User: A tyrosine sits on the strands of my target site, with aspartates in the nearby loops. The target is a nonstructural protein from unclassified Microviridae, possibly a single domain of it.

Target sequence: MSLLLGLKCVRKFGPDPKQGFIVKQLTRDYVRVCFLTPNIKDLFGDPIRTYCNCAIDNLEIDYTSYVDIRAY

Starting minibinder: SESLLERIERARRILSALLEVIEEYKRKVEAGEVKGSYEELLEKLAKLMEINDRYLASVEKVSKKEVDELDEKIEALANYVFLYIEKQEEAQ

How do they meet?

Advisor: The binder's first and third helices both touch that tyrosine, Tyr30. Helix 1 also faces target Asp29 and Asp57, while helix 3 lies against target Cys52 and Asn53. All structures and outcomes here are computed, and none has been confirmed by experiment.

User: Each round starts from the best design so far, the parent. What happens with binder Ile14 to Asn plus Leu83 to Phe?

Advisor: Computed binding goes up sharply, and both substitutions carry forward. On helix 1, Asn14 keeps the backbone hydrogen bond to target Tyr30 and the packing against Ala55, but leaves Asp57. On helix 3, Phe83 rests against target Arg32 and Asn53, where leucine has no lasting contact. This round alone cannot divide the credit.

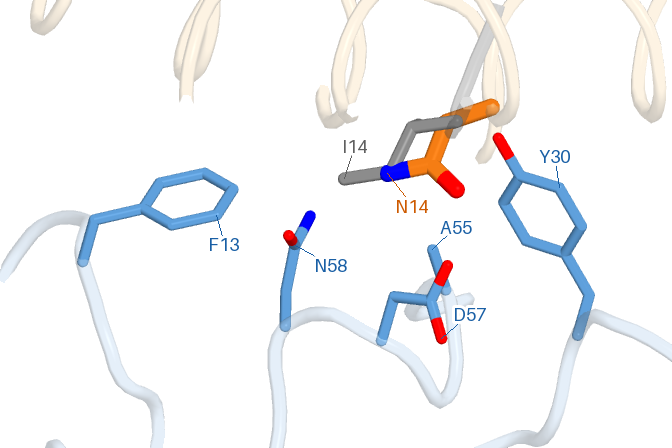
Ile14 to Asn, with the old side chain gray, the new one orange, and target residues including Tyr30 and Ala55 blue. The close-ups each come from a single predicted structure, whose polar contacts are dashed; the discussion ignores those that don't recur across predictions.

User: And Asn79 to Leu, on helix 3?

Advisor: That is a predicted loss, so Asn79 stays. Leucine keeps a backbone hydrogen bond to target Asn53 but loses the contact with Cys52. Its nonpolar side chain also cannot bond to the Asn53 backbone as the amide does, which probably explains the cost.

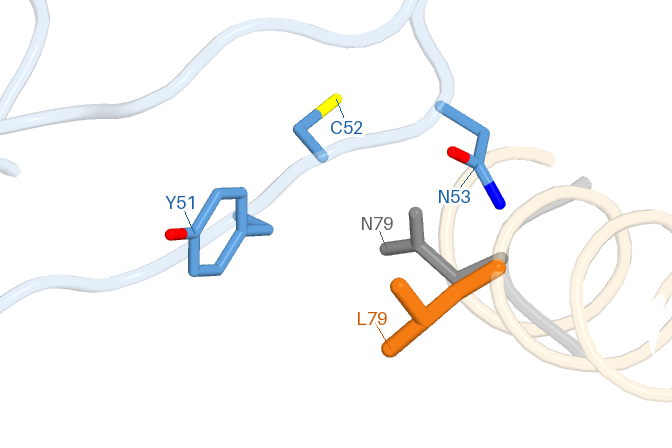
Asn79 to Leu beside target Tyr51, Cys52 and Asn53.

User: What about Ala17 to Arg, on helix 1?

Advisor: Predicted binding is improved, and Arg17 joins the parent. Alanine simply touches target Asp29 and Tyr30, whereas the long, positive arginine forms salt bridges with both Asp29 and Asp57. These apparently outweigh two lost bridges, from binder Arg13 to target Asp57 and from binder Glu20 to target Arg28.

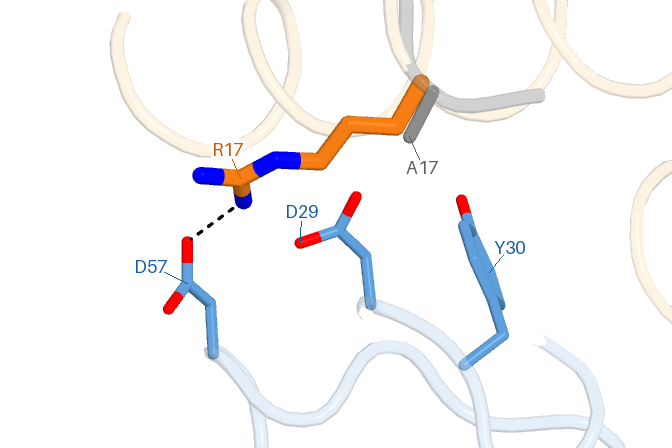
Ala17 to Arg with target Asp29, Tyr30 and Asp57.

User: How does Glu75 to Gln fare, on helix 3?

Advisor: It is computed to be favorable and is kept. A salt bridge to target Arg11 gives way to a hydrogen bond with the backbone of target Asn53. An amide can donate hydrogen bonds as well as accept them, which may suit this strand better than a carboxylate.

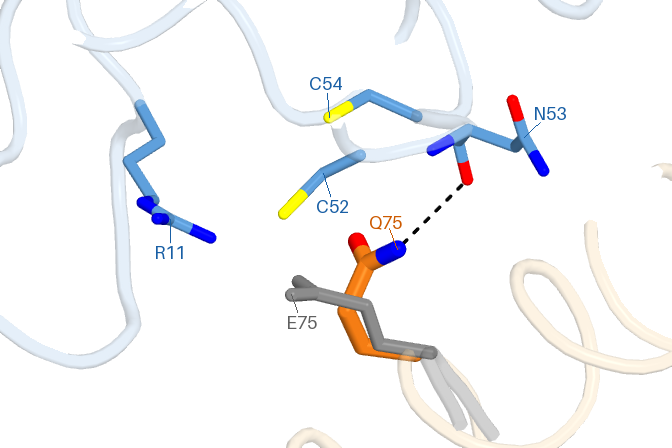
Glu75 to Gln with target Arg11 and Asn53.

User: Suppose Asn14 to Ala comes with Glu86 to Asp?

Advisor: Computed binding goes down, and neither is kept. Ala14 retains the backbone bond to target Tyr30 but no longer touches Ala55. On helix 3, Glu86 pairs with target Lys24 and Arg32, while the shorter aspartate reaches only Arg32. Binder Arg17 also loses its bridge to target Asp57. Either substitution could be responsible.

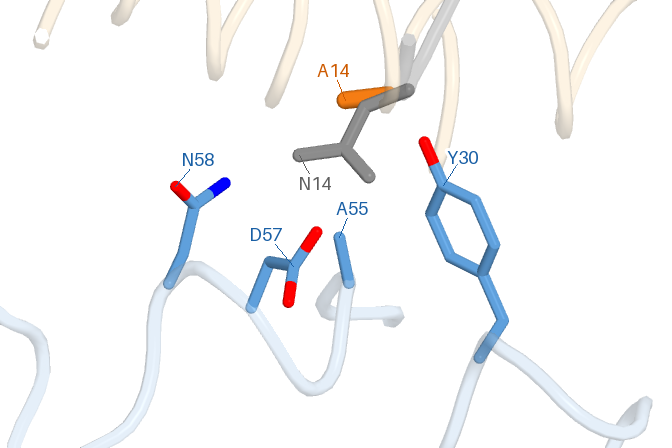
Asn14 to Ala near target Tyr30 and Ala55.

User: What does Arg7 to His do, early in helix 1?

Advisor: Predicted binding is essentially unchanged, so the parent stands. Both side chains only graze target Phe13, suggesting a peripheral position.

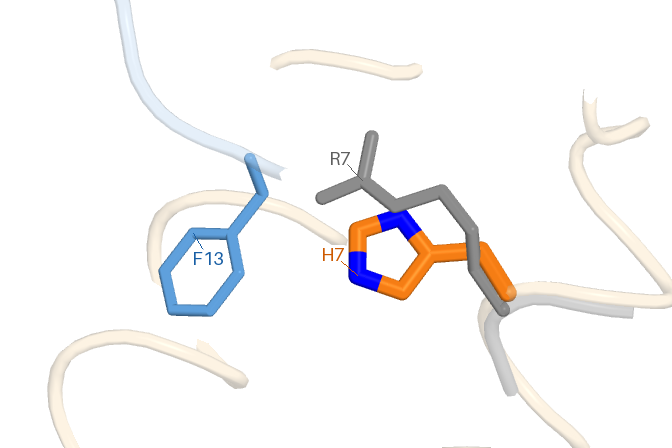
Arg7 to His near target Phe13.

User: And Asn79 to His?

Advisor: The predicted loss is large, and Asn79 remains. The histidine side chain bonds to the backbone of target Tyr51 instead of Asn53. Like leucine, it breaks up asparagine's pair of bonds to Asn53, so that particular geometry seems to matter. The contacts do not explain why histidine costs more.

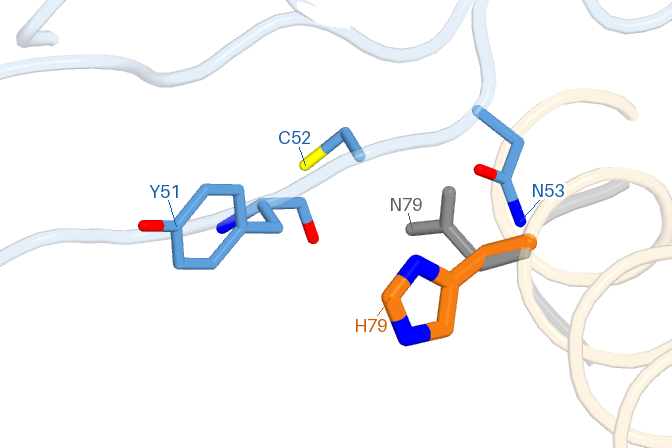
Asn79 to His beside target Tyr51, Cys52 and Asn53.

User: How about Arg10 to Gln, on helix 1?

Advisor: The predicted effect is negative, so Arg10 stays. Glutamine removes a positive charge close to target Lys12 and still lies against Asp57, but loses the hydrogen bond to Asn58. Relieving the repulsion apparently does not cover that loss.

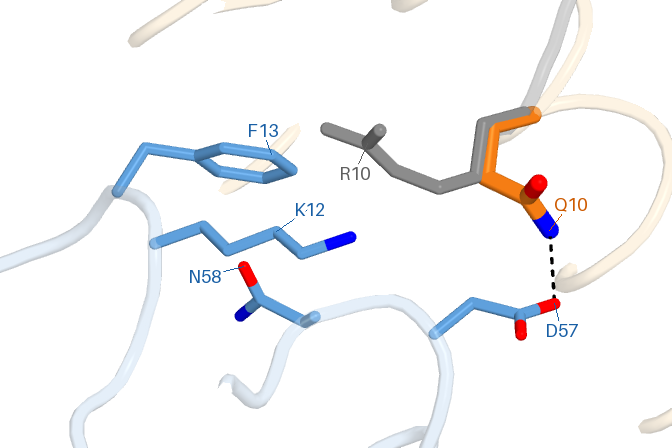
Arg10 to Gln among target Lys12, Asp57 and Asn58.

User: What comes of Phe83 to Ile?

Advisor: Predicted binding is reduced, and the parent keeps Phe83. Isoleucine loses target Arg32 and only brushes Asn53. A flat ring can lie along arginine and amide groups, which a short, branched side chain probably cannot match.

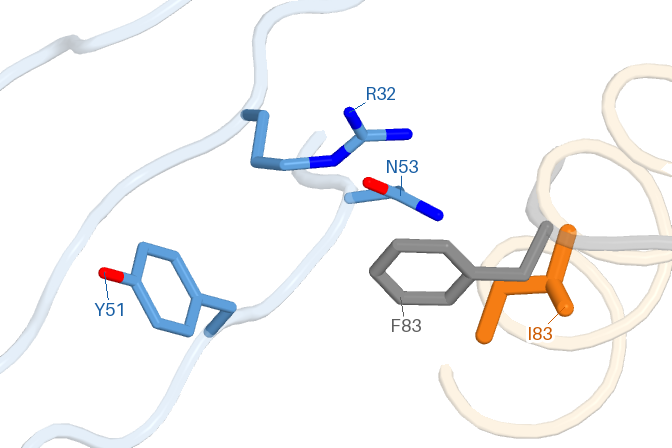
Phe83 to Ile with target Arg32, Tyr51 and Asn53.

User: And Arg17 to Tyr together with Gln75 to Arg?

Advisor: Computed binding drops steeply, and both are discarded. The binder cannot be placed reliably, so its new contacts are unknown. Tyrosine lacks the charge that pairs with target Asp29 and Asp57, and arginine replaces the amide that bonds to target Asn53, but the two effects cannot be separated.

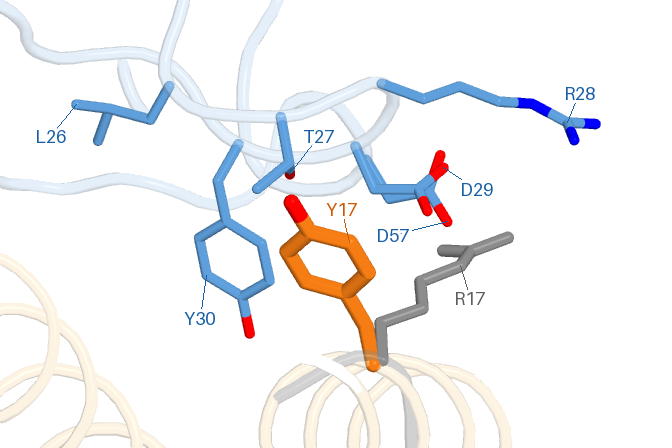
Arg17 to Tyr, laid onto the parent's pose, near target Asp29, Tyr30 and Asp57.

User: What about Phe82 to Trp, on helix 3?

Advisor: It is computed to be unfavorable, so Phe82 stays. Both rings nestle against target Leu26, Thr27, Tyr30 and Asn53, so the contacts leave the result unexplained. The larger indole may simply fit less well.

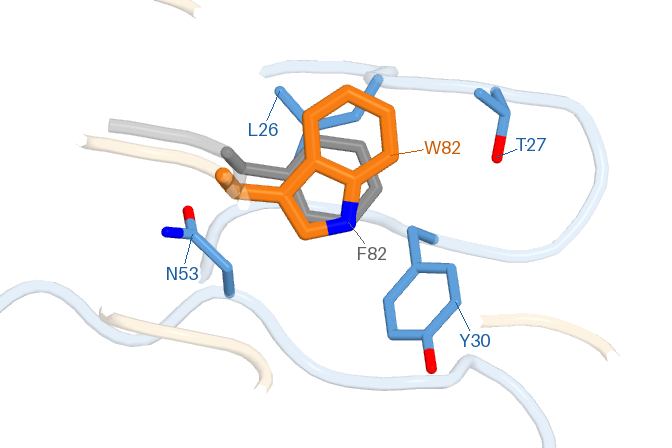
Phe82 to Trp among target Leu26, Thr27, Tyr30 and Asn53.

User: How does Leu18 to Glu do, on helix 1?

Advisor: The predicted effect is about neutral, and Leu18 remains. Leucine hardly meets target Tyr30, while glutamate lies against it and hydrogen bonds to both Tyr30 and Asn53. However, the binder shifts, and its Arg10 leaves target Asp57 and Asn58. The gains and losses plausibly cancel.

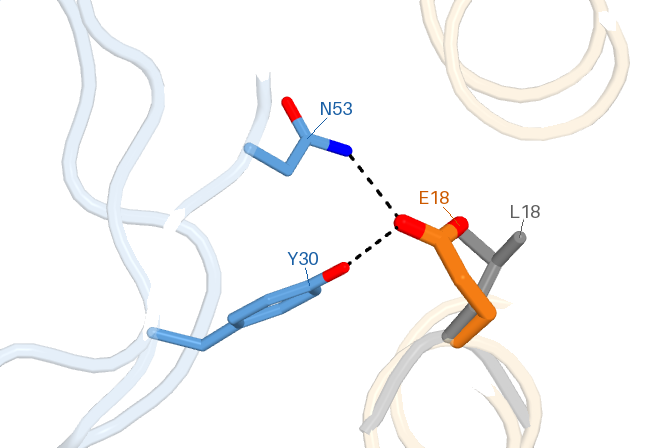
Leu18 to Glu by target Tyr30 and Asn53, with the parent laid onto the new pose.

User: And Arg10 to Leu?

Advisor: Computed binding holds roughly level, leaving the parent as it is. Leucine gives up the bond to target Asn58, but removes the charge near Lys12 and touches Phe13 as well as Asp57. That hydrophobic contact may supply the compensation glutamine lacks.

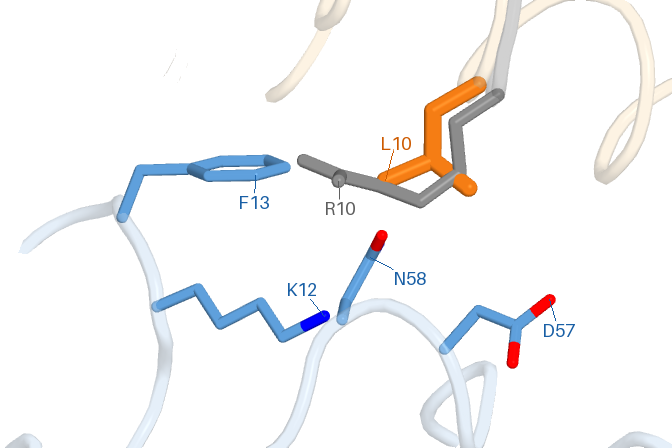
Arg10 to Leu among target Lys12, Phe13, Asp57 and Asn58.

User: What about Phe83 to Leu, restoring the starting residue?

Advisor: This gives a predicted loss, so Phe83 is retained. Leucine only skims target Arg32 and Asn53. The reversal isolates position 83 and shows that the ring contributes in this parent, though it does not tell us what Asn14 adds.

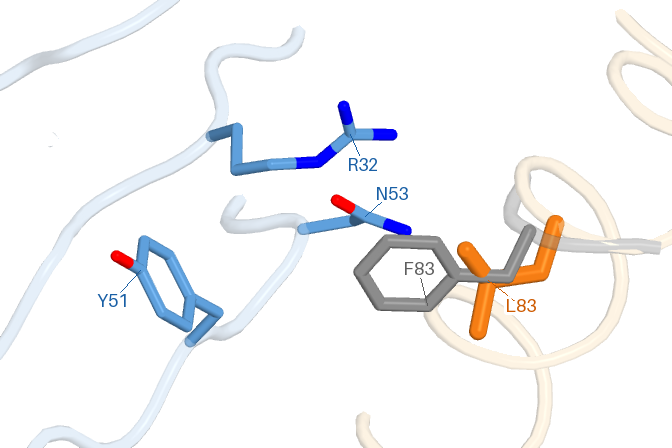
Phe83 to Leu with target Arg32, Tyr51 and Asn53.

User: And Phe83 to Gln?

Advisor: Computed binding goes down, and the substitution is dropped. Glutamine loses target Arg32 and scarcely reaches Asn53. Polar and aliphatic replacements both fall short, pointing to the ring's broad face as the useful feature.

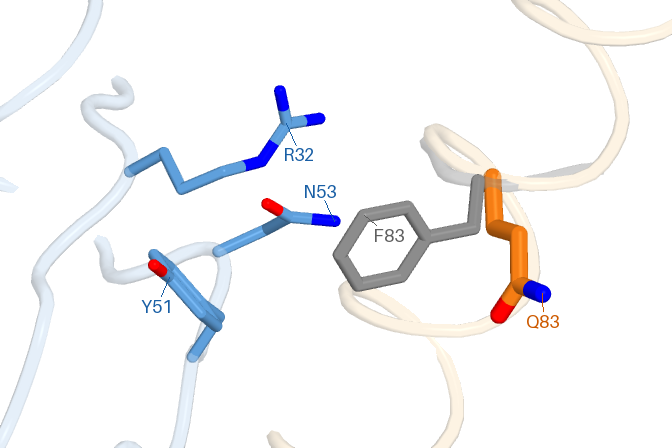
Phe83 to Gln with target Arg32, Tyr51 and Asn53.

User: What does Asp71 to Glu do, on helix 3?

Advisor: Predicted binding is about the same, so Asp71 stays. The longer side chain turns a glancing contact with target Phe13 into a fuller one, with no evident benefit.

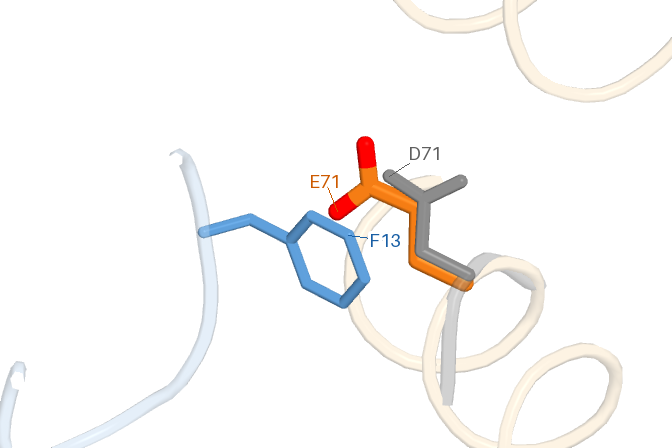
Asp71 to Glu near target Phe13.

User: How about Leu18 to Asp?

Advisor: Predicted binding is reduced, and Leu18 stays. Like glutamate, aspartate touches and hydrogen bonds to target Tyr30, while the binder shifts and loses its Arg10 contacts. The shorter acid makes no bond to target Asn53, which may leave the shift uncompensated.

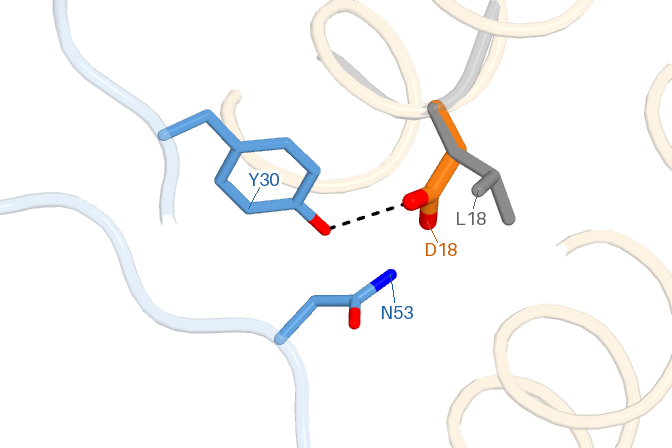
Leu18 to Asp by target Tyr30 and Asn53, with the parent laid onto the new pose.

User: Which design comes out best?

Advisor: It carries Ile14 to Asn, Ala17 to Arg, Glu75 to Gln and Leu83 to Phe. Its predicted binding is greatly improved over the start, and its interface is modelled with confidence.

Final sequence: SESLLERIERARRNLSRLLEVIEEYKRKVEAGEVKGSYEELLEKLAKLMEINDRYLASVEKVSKKEVDELDEKIQALANYVFFYIEKQEEAQ

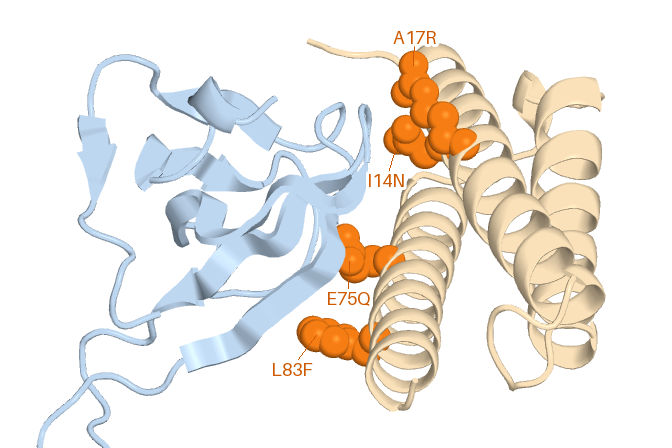
The final complex, with the target pale blue, the binder pale orange and the changed side chains as orange spheres.

User: What does this target want from a binder?

Advisor: On helix 3, the predictions favor amides at Gln75 and Asn79, bonding to the backbone of target Asn53. They favor Phe82 against target Leu26 and Tyr30, and Phe83 against target Arg32 and Asn53. On helix 1, they favor a long, positive Arg17 bridging target Asp29 and Asp57.

Binder Asn14 meets target Tyr30 and Ala55, and binder Glu86 pairs with target Lys24 and Arg32, though neither is tested alone. Binder position 10 accepts arginine or leucine, while positions 7 and 71 tolerate the substitutions tried.

The predictions argue against leucine or histidine at 79, tryptophan at 82, giving up the ring at 83, glutamine at 10 and aspartate at 18. They also disfavor Ala14 with Asp86 and, strongly, Tyr17 with Arg75.